# Side-chain changes in a minibinder against ribosomal protein uL24

An arginine on a loop of uL24, a protein of the bacterial large ribosomal subunit, stands out at this site, where it meets acidic side chains from a 70-residue helical minibinder. Nearby lie a hydrophobic patch and several lysines. All structures and rankings here are computed predictions of binding, with no assay behind them.

Target sequence: MPRFIRTKNVNEHAVKTKVKRGDEVVVLAGKEKGRRGKVVSVDSKTMKCIVEGLNEYKKHVKSQPGGQPGGIITIAMPIHLSNVMVIDKTTGKPTRVGRRWVNDRWLRYAKVSDQLIDSE

Starting binder: EPDQDLDNEEAVDLTTDVFGDIIEMYEEGISEKEIKRRIIEKYKNNKQFRKHYRFFMRRVKSVMEWLEEQ

The predicted pose of the binder on its target:
Amino acid sequence: MPRFIRTKNVNEHAVKTKVKRGDEVVVLAGKEKGRRGKVVSVDSKTMKCIVEGLNEYKKHVKSQPGGQPGGIITIAMPIHLSNVMVIDKTTGKPTRVGRRWVNDRWLRYAKVSDQLIDSE
Amino acid sequence: EPDQDLDNEEAVDLTTDVFGDIIEMYEEGISEKEIKRRIIEKYKNNKQFRKHYRFFMRRVKSVMEWLEEQ
Repeated sequence: MPRFIRTKNVNEHAVKTKVKRGDEVVVLAGKEKGRRGKVVSVDSKTMKCIVEGLNEYKKHVKSQPGGQPGGIITIAMPIHLSNVMVIDKTTGKPTRVGRRWVNDRWLRYAKVSDQLIDSE
Repeated sequence: EPDQDLDNEEAVDLTTDVFGDIIEMYEEGISEKEIKRRIIEKYKNNKQFRKHYRFFMRRVKSVMEWLEEQ
């Protein structure tokens, strides 16, 4: 008889993309084409990511009576995942990402170097 | 026609495979024309590739331009 084994982790593992927080990526299309940066966050519902230092603009926020003080904030705009490619740290080259079964879980690896991206 | 963002995970995952193929063929000295032909032949039966064909052809051009600038 088969049994269901449930994890107790909800919402924490919603990201299903090959690109994850902490990856270095290069932008291959769009406004930031040719630039590189570290992924700060990934939104798997919109298929977009925030890359440190890329696609940023400044926004002036006005003071309001009884509210927060005004100022200038920096807002990083999302970059679509279809415009980026993961950089393999071992070779410094853009790489396709595969999944490999290691220690009872799927880990990502860089196809260009056959090296794991994820930590065990 | 306006360029659209892909809205499904399978199509987004395919872009990475296509980009990798382009880079490998470029490093082998294969021309852009032949790269396009090989990409089409390889992925012609892929549902997401066929659905988003214009998107992928634009991305072939974009990646080739980037590679030539390196």

The arginine is target R96, which initially pairs with binder D21 and E24. Binder F19, I23 and W66 cover the patch formed by target V26, L28, M85 and P94. Each mutant is built on the current lead, at first the starting binder, and compared with it.

## 1. T16E

T16E, in binder helix 1, ranks higher and becomes the current lead. The threonine only rests against target R96. Glutamate keeps that contact, forms a salt bridge with target K18 and hydrogen-bonds to the backbone of target V97. Its longer reach into this basic corner plausibly helps.

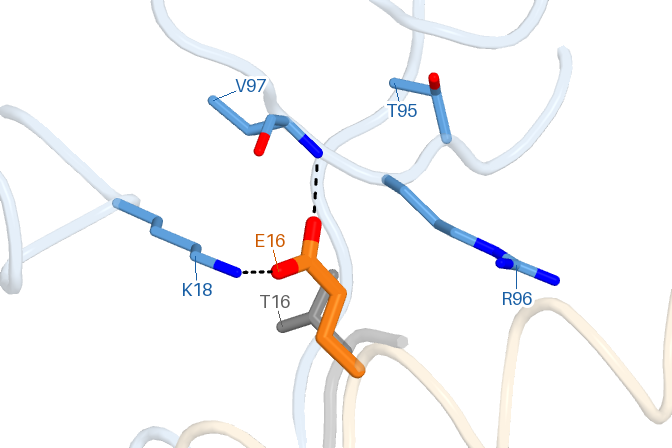
T16E with target K18, T95, R96 and V97; close-ups show the old side chain in gray, the new in orange and target residues in blue. In every panel, a dashed line is a polar contact in that particular model; some don't hold up in repeat predictions, and the text doesn't count them.

## 2. M64I

M64I, in helix 3, ranks lower and is dropped. Neither residue makes lasting contact with the target, so the interface offers no explanation. A β-branched side chain may suit the helix less well.

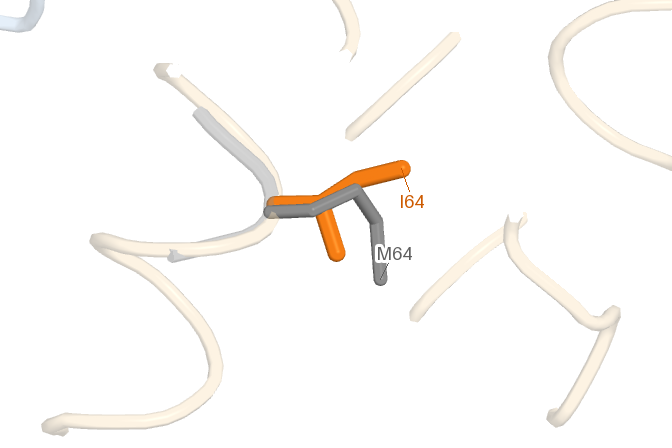
M64I, with no target residue near enough to draw.

## 3. R59S

With R59S, in helix 3, the binder ranks far lower. Arginine lies against target A29 and hydrogen-bonds to target N83, whereas serine only grazes A29. Binder S62 also loses a hydrogen bond to target K33, and binder D5 its salt bridge to target K48. The arginine, which is retained, appears to steady contacts beyond its own.

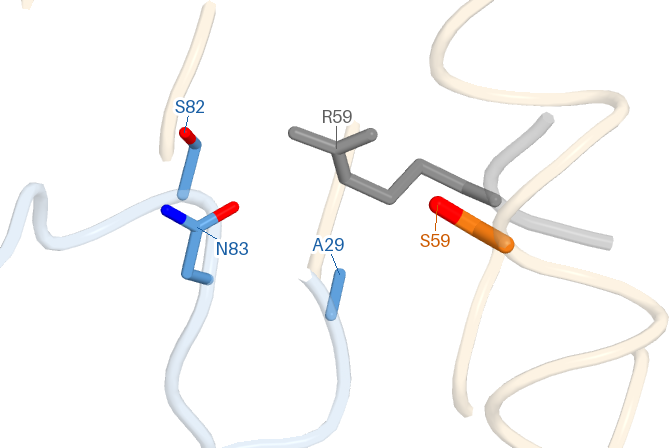
R59S with target A29, S82 and N83.

## 4. S62Y

S62Y, also in helix 3, ranks far lower than the current lead. Serine hydrogen-bonds to target K33 and the backbone of target L28. Tyrosine leans on target A29 and K33 without those bonds, suggesting that its ring cannot substitute for a small polar group held close to the loop.

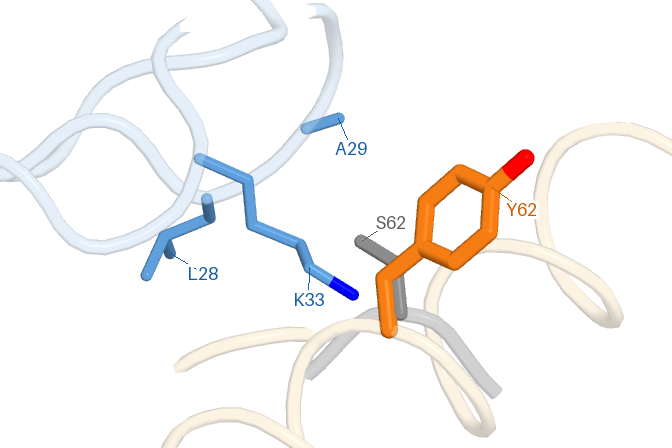
S62Y with target L28, A29 and K33.

## 5. E27D and R59M

Combining E27D in helix 1 with R59M in helix 3 gives a mutant that ranks far lower and cannot be placed reliably on the target. In the current lead, E27 pairs with target K93 and R59 bonds to target N83. Methionine lacks arginine's hydrogen-bonding tip, which fits mutant 3, but the shorter acid may also contribute.

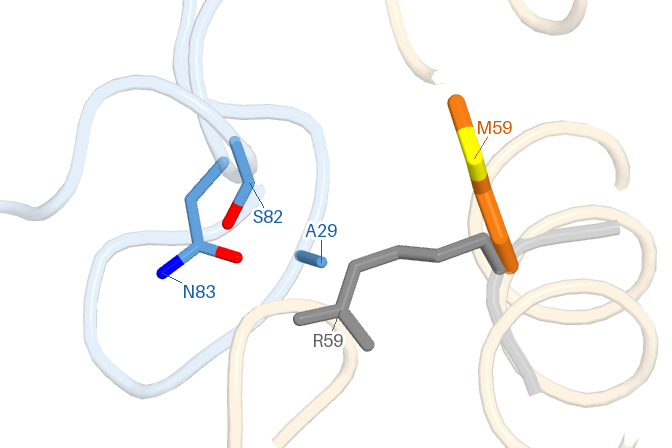
R59M, laid onto the earlier design's pose, with target A29, S82 and N83.

## 6. E9V

E9V, in helix 1, ranks about level, so the current lead stands. Glutamate brushes target H13, K16 and M47, and valine is just as loosely engaged with target V15, K16 and M47. The charge seems dispensable here.

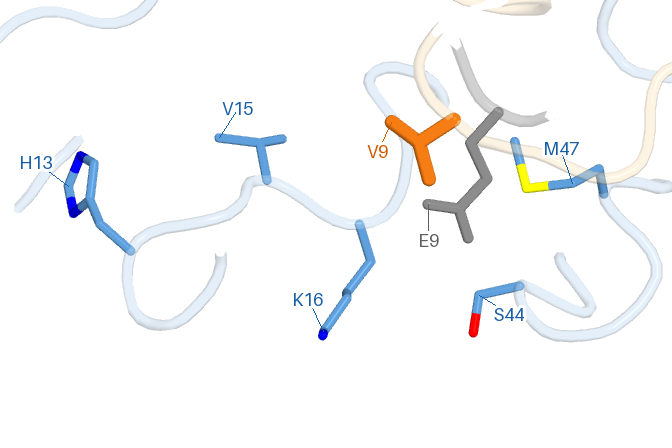
E9V with target H13, V15, K16, S44 and M47.

## 7. D5G and T15H

D5G, in the N-terminal loop, together with T15H in helix 1, ranks far lower. The model yields no dependable pose. Previously D5 paired with target K48 and touched target H80, while T15 sat against target S82. Either the lost acid or crowding by histidine could be responsible.

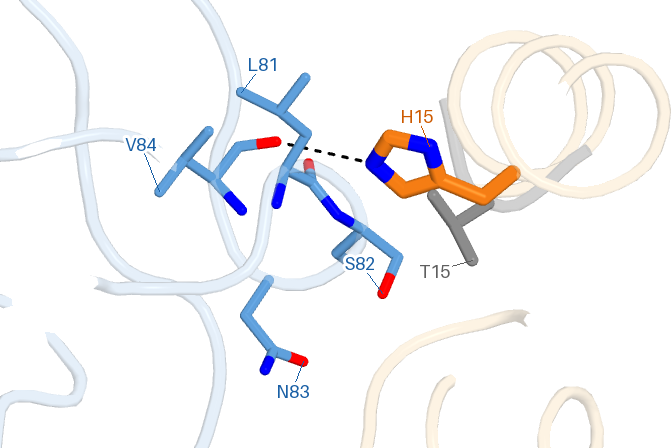
T15H with target L81, S82, N83 and V84.

## 8. E24D

E24D, in helix 1, leaves the ranking essentially unchanged and is not adopted. Aspartate preserves the salt bridge to target R96, and the backbone of binder G20 gains a hydrogen bond to that arginine. Either length of acid apparently serves.

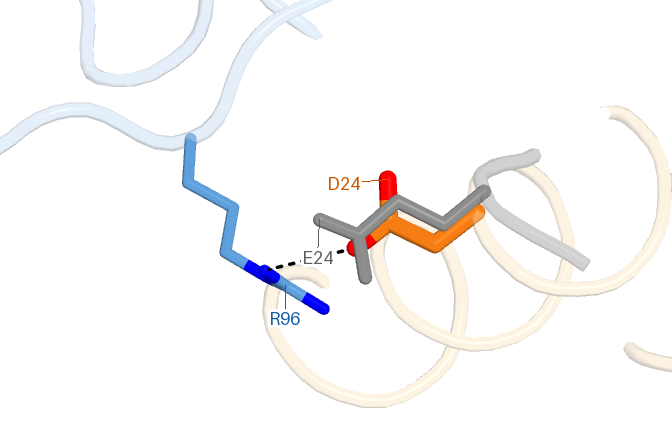
E24D with target R96.

## 9. E9Y and V63Y

The mutant carrying E9Y in helix 1 and V63Y in helix 3 ranks far lower. Y9 improves on glutamate's glancing contacts, meeting target T17 and M47 and bonding to the backbone of target S44. Y63 touches target L28, as valine did. However, binder V12, T15 and S62 lose contacts, so one or both rings may displace their neighbors.

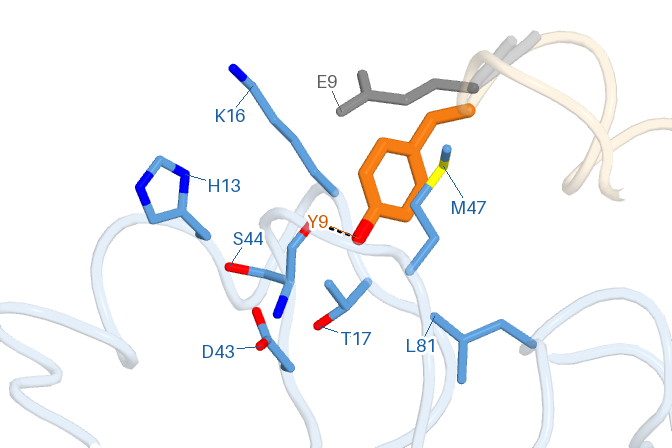
E9Y with target H13, K16, T17, D43, S44, M47 and L81.

## 10. E16N and F19E

E16N and F19E, both in helix 1, together rank far lower. Asparagine still touches target K18 but gives up the salt bridge and the contacts with target R96 and V97. E19 takes phenylalanine's place against target L28 and M85. A charge on that hydrophobic patch is probably costly, although neither change is tested alone.

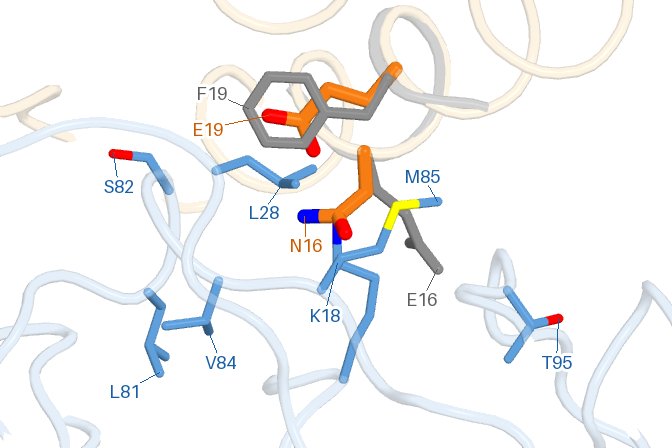
E16N and F19E with target K18, L28, L81, S82, V84, M85 and T95.

## 11. E16M

E16M ranks on a par with the current lead, which keeps its glutamate. Methionine lies along target K18 with neither the salt bridge nor the hydrogen bond to target V97. This suggests that a long, unbranched side chain can do as well here without a charge.

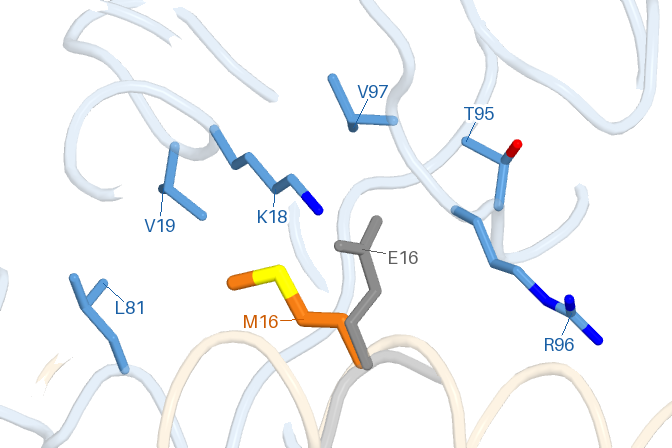
E16M with target K18, V19, L81, T95, R96 and V97.

## 12. L6H and R59S

Pairing L6H in the N-terminal loop with R59S ranks far lower, and the binder's placement becomes uncertain. In the current lead, L6 touches target S82 and bonds through its backbone to target H80. Removing R59, the partner of target N83, is already very damaging in mutant 3, so the histidine's effect remains unknown.

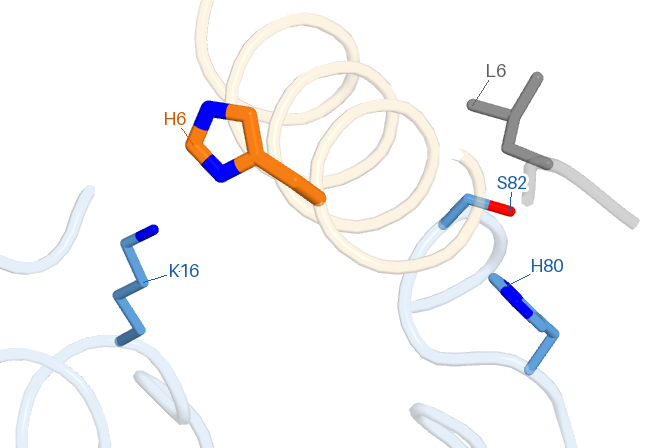
L6H, laid onto the earlier design's pose, with target K16, H80 and S82.

## 13. E16R

Reversing the charge with E16R ranks lower. Arginine bonds to the backbone of target L81 but abandons glutamate's contacts with target K18, R96 and V97. Repulsion from K18 and R96 is a likely cause.

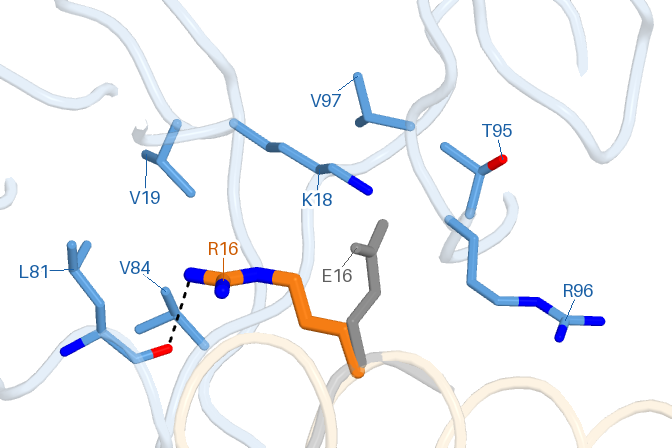
E16R with target K18, V19, L81, V84, T95, R96 and V97.

## 14. E9M

E9M ranks higher and is carried forward as the current lead. Where glutamate skimmed the surface, methionine settles against target V15, T17 and M47, although binder V12 loses its own contact with M47. A flexible nonpolar chain probably reaches surface that the shorter valine cannot.

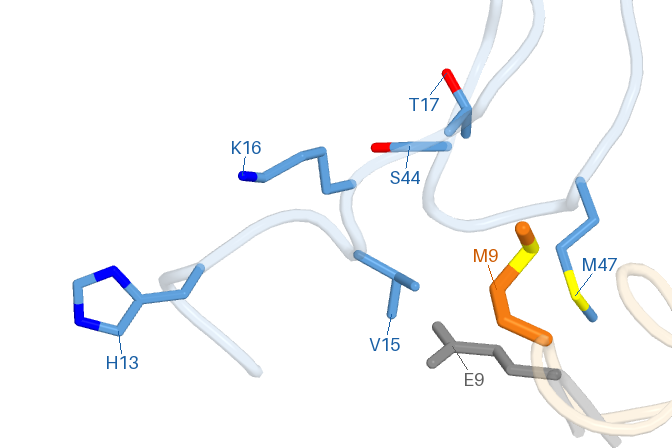
E9M with target H13, V15, K16, T17, S44 and M47.

## 15. E16D

Shortening the acid with E16D ranks lower, and glutamate stays. Aspartate retains the contacts with target K18, R96 and V97, and binder T15 adds a hydrogen bond to K18, so the contacts do not account for the drop. Aspartate's poorer helix propensity might, which would also fit methionine's parity with glutamate.

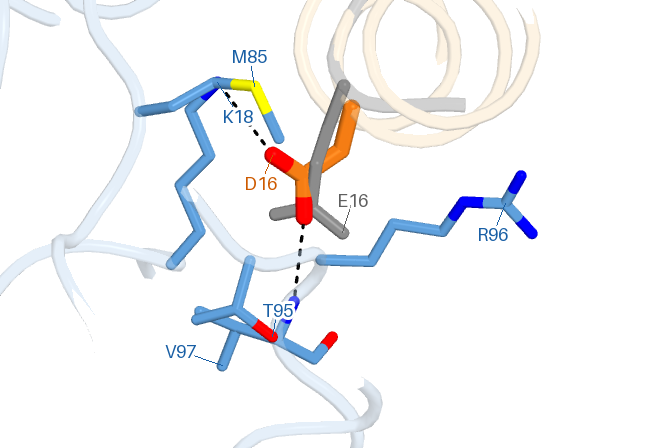
E16D with target K18, M85, T95, R96 and V97.

## 16. I23V and V63M

I23V in helix 1, made with V63M in helix 3, ranks far lower. Position 23 still meets target M85 and P94, and position 63 still meets target L28. Elsewhere, binder E27 gains a salt bridge to target K93, but binder D5, M9 and V12 lose contacts with target K48, T17 and S82, respectively. Resizing either side chain may shift how the helices sit.

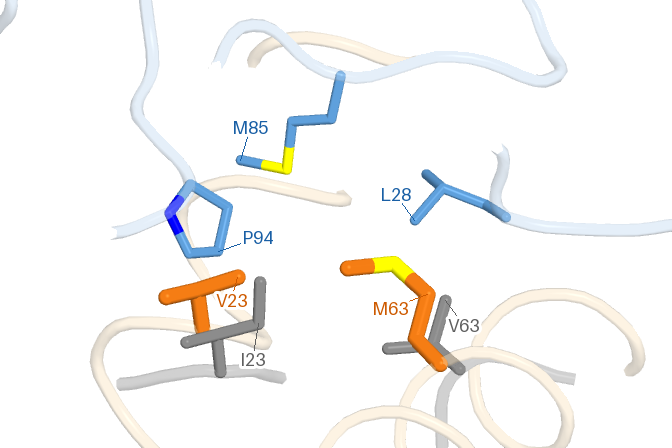
I23V and V63M with target L28, M85 and P94.

## 17. G20A and I22V

G20A and I22V, both in helix 1, together rank higher, and both are kept. Glycine hardly reaches target M85 and R96, whereas alanine rests against R96. Position 22 stays off the interface. Binder D17 gains a salt bridge to R96 and binder F55 meets target S82, while binder V63 leaves target L28. Alanine may fill a gap and stiffen the helix, but its share cannot be separated from valine's.

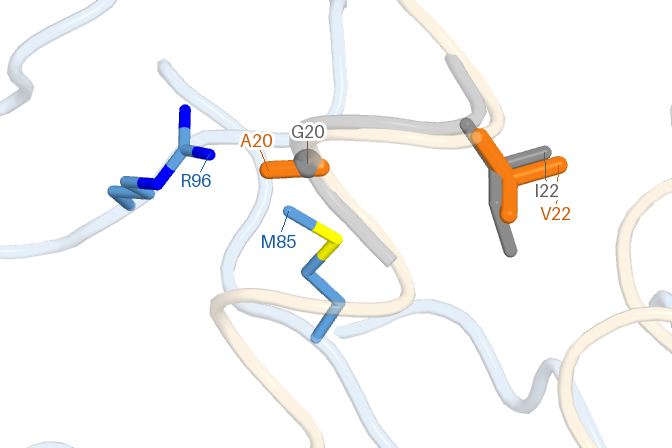
G20A and I22V with target M85 and R96.

## The final design and what the target favors

Mutant 17 is the best design overall, carrying E9M, T16E, G20A and I22V. It ranks far higher than the starting binder, and its interface is predicted with confidence.

Final binder: EPDQDLDNMEAVDLTEDVFADVIEMYEEGISEKEIKRRIIEKYKNNKQFRKHYRFFMRRVKSVMEWLEEQ

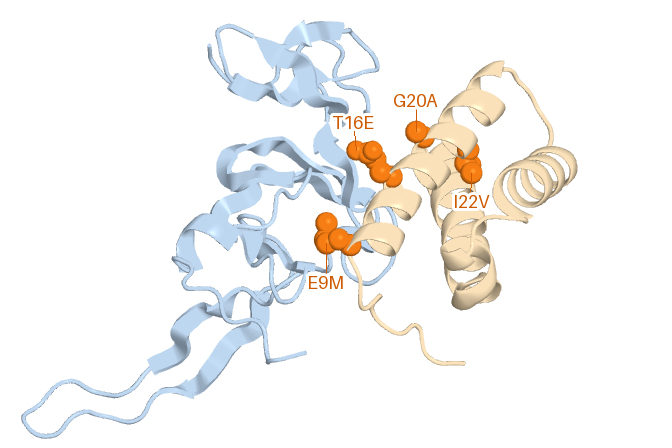
The whole final complex, with the target in pale blue, the binder in pale orange and side chains that differ from the start as orange spheres.

The predictions favor acids around target R96, supplied by binder D17, D21 and either acid at position 24, with A20 alongside. Near target K18, binder position 16 does best with a long glutamate or methionine, and less well with threonine, aspartate or arginine. At binder position 9, methionine suits the surface of target T17 and M47.

On helix 3, the predictions favor R59 for reaching target N83 and the small, polar S62 beside target L28 and K33. Shortening the first or putting a ring on the second carries a large penalty. Binder F19, I23 and W66 cover the hydrophobic patch throughout the successive leads. Charging position 19, enlarging position 63 or removing the acid at position 5 also seems best avoided, though that evidence comes only from paired changes.